Designing a minibinder for a Peptoniphilus HTH luxR-type domain-containing protein

Target sequence: MKVYVQIKEELLKKGIEQTCIENSFEIVETLTEDAILISDKIIDHKKQVTIFEDYRQAFLSTATVKLCRNVTVGELIKAIREANIGGKYIQKALEDSFIEFNQTKVEMGMLNARENILISKIIEGMSNREIGKALYLSEKTVKNNLTELYKKLNVKNRREIIKKCKFLLTENR

Starting binder sequence: MPKVDKYDEYKLHVYEYVNLKPSEPKIFKLSKEEAKKVIEIAEKKENFFYWVPKVGGDPVISVLFLEDGILKELILTKA

All structures and effects on binding here are computed predictions, not measurements.

1. Does P22G+K54R weaken or strengthen the binder's association with the target? Prediction: it weakens it. Both binder residues lie in loops, P22 grazing target N102 and K54 grazing target R56. The variant has no reliable pose. Glycine may loosen a loop that proline holds rigid, but neither mutation is tested alone. The starting design remains the baseline.

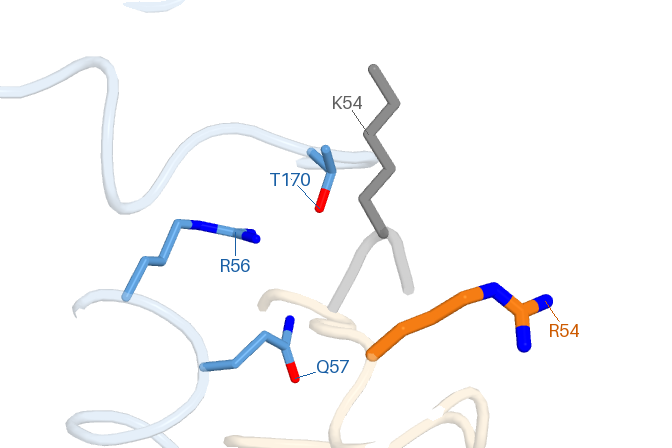
K54R laid onto the earlier pose near target R56, Q57 and T170, with the old side chain gray, the new one orange and target residues blue. Throughout, dashed lines are the polar contacts of just the one model drawn; the text goes by what most predictions agree on, which may be fewer bonds.

2. With K6F, would the binder hold the target more firmly? Prediction: yes, more firmly. Neither side chain at this loop position makes lasting contact with the target, but the backbones of binder K54 and G56 gain hydrogen bonds to target Q57. The benefit is presumably indirect. K6F joins the baseline.

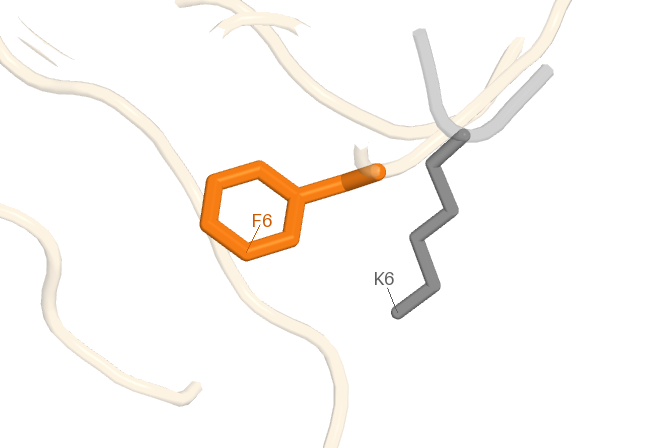
K6F, with no target residue near enough to draw.

3. Should P2V bind worse than the baseline? Prediction: no, it should bind better. This loop position stays off the interface. Elsewhere, binder Y17 gains packing and a hydrogen bond with target N102, and binder F49 reaches target L168, while binder V52 and L71 lose contact with target T170 and G109, respectively. How the mutation causes this is unclear. P2V is carried forward.

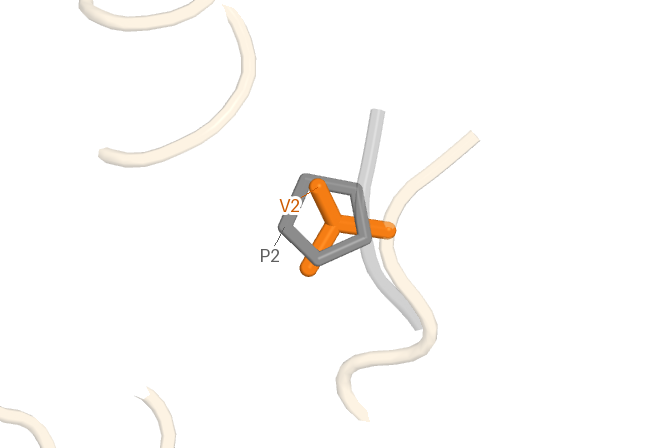
P2V, with no target residue in range.

4. Does K44G make a better or a worse binder? Prediction: a far worse one. Neither residue engages the target, yet binder F49 loses target L168 and binder W51 loses target F167. A new salt bridge from binder E24 to target K88 does not compensate. Position 44 is in the first helix, which flexible glycine may destabilize. The baseline stands.

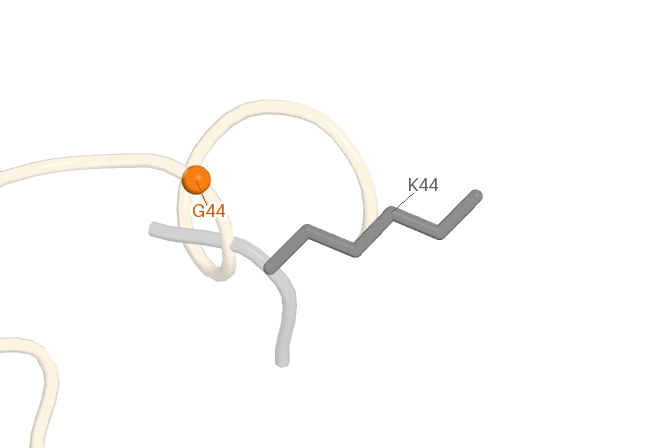
K44G, with no target residue close enough to show.

5. Is binding enhanced by F49N+W51H? Prediction: no, it is greatly diminished. On the binder's third strand, F49 packs against target M108, N116 and L168, and W51 against target K105, F167 and L168. The variant yields no dependable pose. Smaller, more polar side chains probably cover this largely hydrophobic patch poorly, though their separate effects are unknown. The pair is dropped.

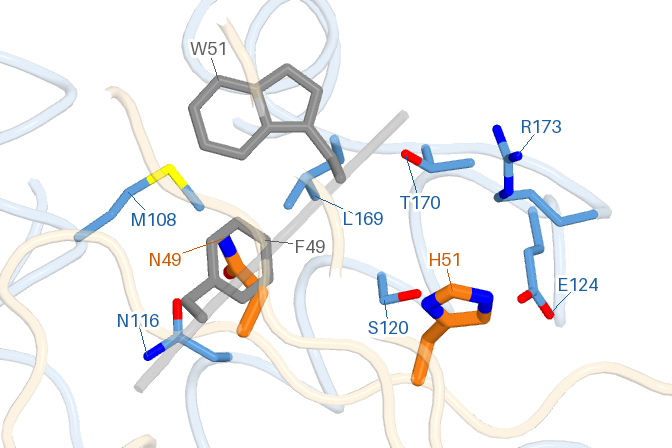
F49N+W51H with target M108, N116, S120, E124, L169, T170 and R173.

6. What consequence does F6I have for binding? Prediction: binding becomes weaker. The position still makes no steady contact, but binder Y17 loses its hydrogen bond to target N102, and binder F49 and W51 lose target L168 and F167, respectively. Since phenylalanine outperforms both lysine and isoleucine, its ring may matter more than hydrophobicity alone, perhaps within the binder's own fold. F6 stays.

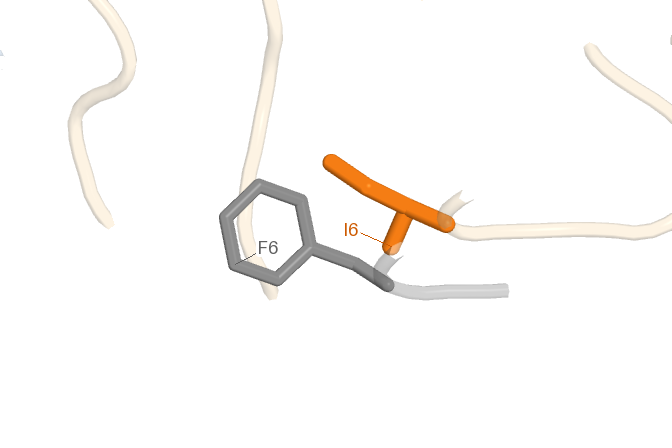
F6I, with no target residue near enough to draw.

7. Does Y17D+L66I weaken or strengthen the association? Prediction: it weakens it greatly. Binder Y17, on the first strand, hydrogen-bonds to target N102 and packs against it and target V106. Binder L66, on the fourth strand, rests on target M110. No credible pose remains. Aspartate puts a charge where a ring packs, and isoleucine reshapes the other contact, so either could be responsible. Neither is kept.

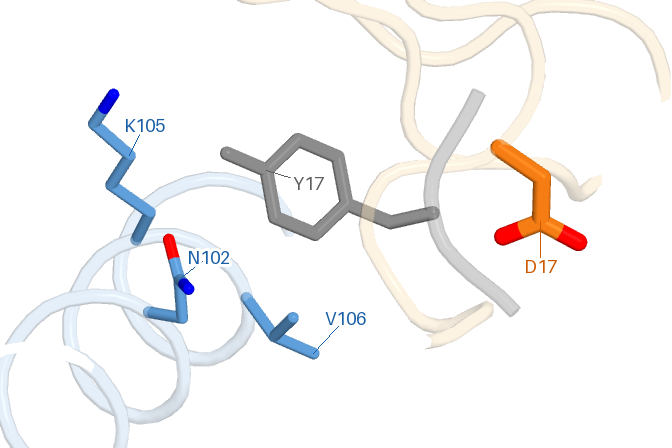
Y17D laid onto the earlier pose beside target N102, K105 and V106.

8. With N47D, would the binder hold on more firmly? Prediction: no, far less firmly. From a loop, binder N47 hydrogen-bonds to the backbone of target G109, whereas the variant cannot be placed with confidence. Aspartate has nearly the same shape but is negatively charged and lacks the amide's hydrogen-bond donor, so it probably sits badly against backbone carbonyls. N47 stays.

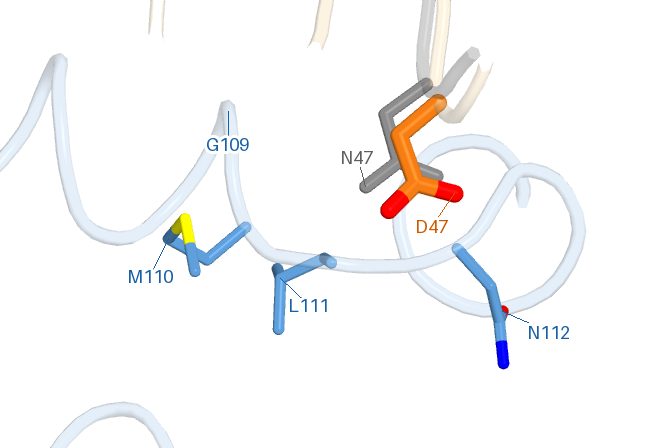
N47D beside target G109, M110, L111 and N112.

9. Should Y15N+P22M bind worse than the baseline? Prediction: yes, much worse. Binder Y15, on the first strand, brushes target T62, and binder P22 packs against target N102. Neither replacement keeps a steady contact. Binder W51 gains target L169 and a hydrogen bond to the target L168 backbone, but loses target F167. Loss of the ring or of proline's rigidity could explain the result. The baseline is unchanged.

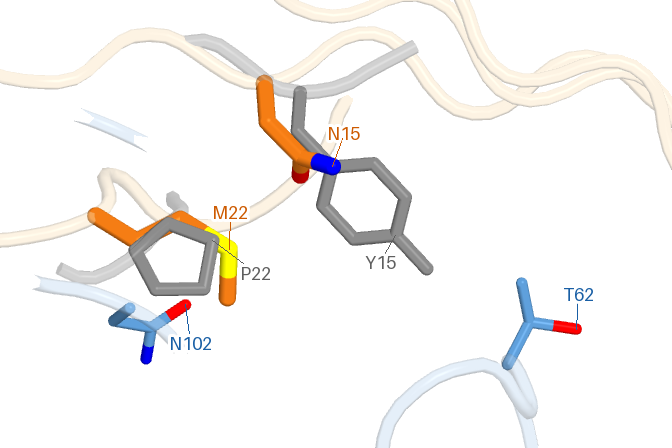
Y15N+P22M with target T62 and N102.

10. Does L20K+I41E make a better or a worse binder? Prediction: a better one. In its loop, binder K20 keeps leucine's packing against target V106, plausibly through its hydrocarbon stem, but gives up target Q103. Position 41, in the first helix, stays off the interface. Binder N47 gains a hydrogen bond to the target L111 backbone. The credit cannot be divided, and both mutations enter the baseline.

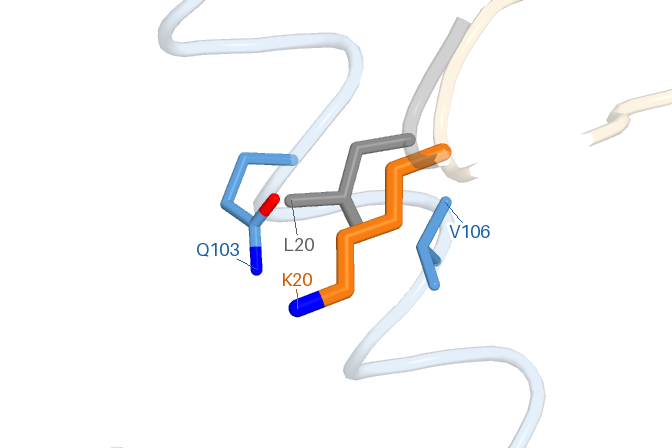
L20K beside target Q103 and V106.

11. Is binding enhanced by Y15M+W51I? Prediction: no, it is diminished. Binder Y15 now packs against target F59, a contact methionine loses. Binder W51 packs against target K105, F167 and L168 and hydrogen-bonds to the F167 backbone, while isoleucine keeps only L168, and the pose shifts. Isoleucine lacks the indole's breadth and its donor NH, a plausible cause, though Y15M may contribute. Both are discarded.

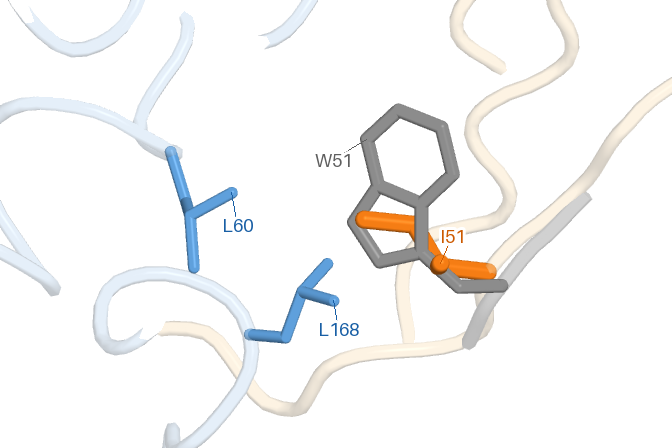
W51I near target L60 and L168, with the old binder laid onto the new pose.

12. What consequence does F49L have for binding? Prediction: binding becomes weaker. Binder F49 spans target M108, N116, S120 and L168, but leucine reaches only M108 and N116. The binder shifts, and its Y15 loses target F59. Leucine is also hydrophobic, so the ring's size and shape seem to matter. F49 stays.

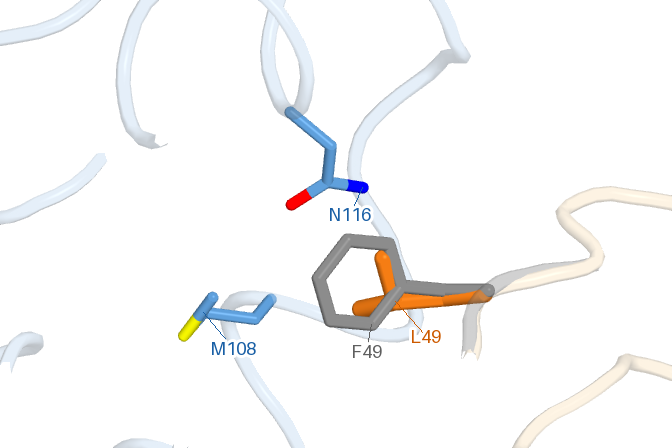
F49L near target M108 and N116, with the old binder laid onto the new pose.

13. Does G56A+I75L weaken or strengthen the association? Prediction: it weakens it. Binder loop residue G56 only skims target Q57, and A56 forms a backbone hydrogen bond to it. On the binder's fifth strand, however, I75 packs against target L60, whereas leucine merely grazes target L60 and T62. The pose moves, and binder Y17 switches from target N102 to K105. Looser packing may outweigh the new bond, but neither mutation is isolated. The baseline holds.

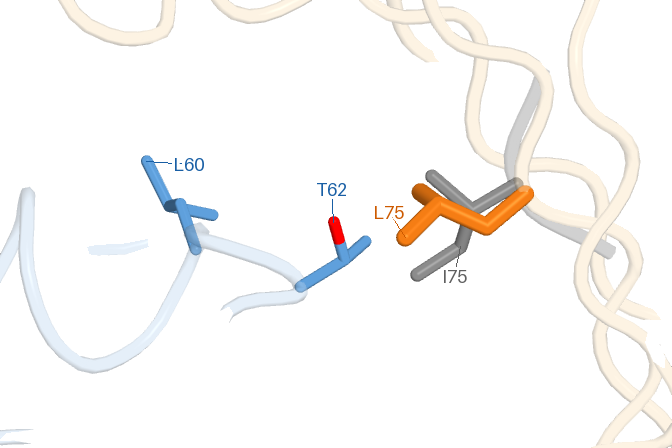
I75L near target L60 and T62, with the old binder laid onto the new pose.

14. With L66A, would the binder hold on more firmly? Prediction: no, far less firmly. Binder L66 by now only brushes target G109, and alanine makes no steady contact. The pose shifts, with binder H13 leaving target L60 and binder Y15 and P22 leaving target F59. So slight a direct contact hardly explains the loss, and leucine may instead support the binder's sheet or nearby side chains. L66 stays.

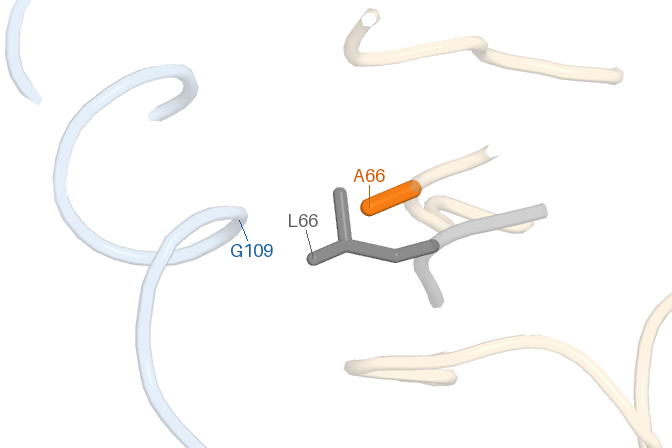
L66A beside target G109.

15. Should L71R bind worse than the baseline? Prediction: yes, far worse. Binder L71, on the fifth strand, packs against target V106, and with arginine no trustworthy pose emerges. A long, charged side chain probably fits poorly on this nonpolar spot near target K105. The mutation is not kept.

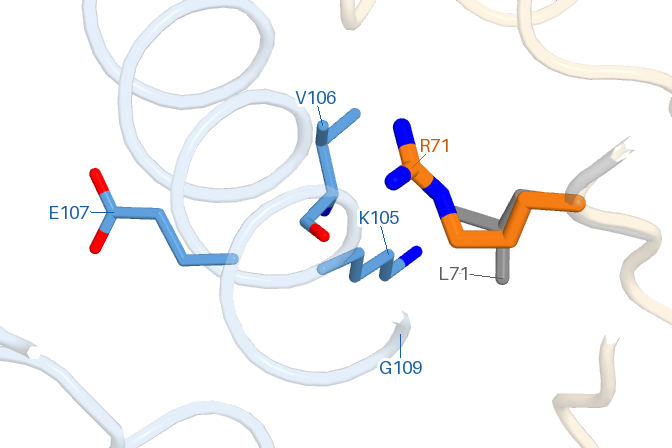
L71R laid onto the earlier pose near target K105, V106, E107 and G109.

The best design is the baseline from step 10, carrying P2V+K6F+L20K+I41E. It has a confidently modelled interface and is predicted to bind far better than the starting design.

Final binder sequence: MVKVDFYDEYKLHVYEYVNKKPSEPKIFKLSKEEAKKVIEEAEKKENFFYWVPKVGGDPVISVLFLEDGILKELILTKA

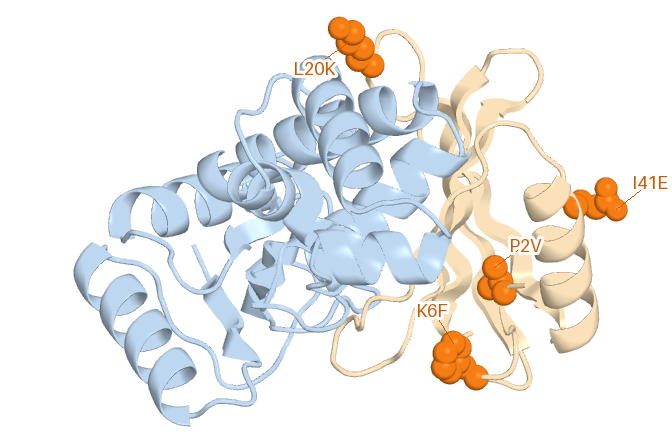
The final complex, with the target pale blue, the binder pale orange and side chains that differ from the start as orange spheres.

Against this target, the predictions favor large aromatics at binder positions 49 and 51, covering the patch around target M108, F167 and L168. They favor a neutral amide at binder 47 for the backbone of target G109 and L111, and leucine at binder 71 against target V106. Binder Y17 on target N102 and V106, Y15 and P22 on target F59, and I75 on target L60 also look worth keeping, though these, like W51, are changed only in pairs. The final model adds salt bridges from binder E73 to target K105 and from binder K54 to target E171, neither tested in isolation.

Away from the main contacts, the predictions favor binder V2, F6, L66 and the pairing of K20 with E41. They argue against shrinking the interface aromatics, putting aspartate at binder 47 or arginine at 71, and placing glycine in the binder's helix at 44.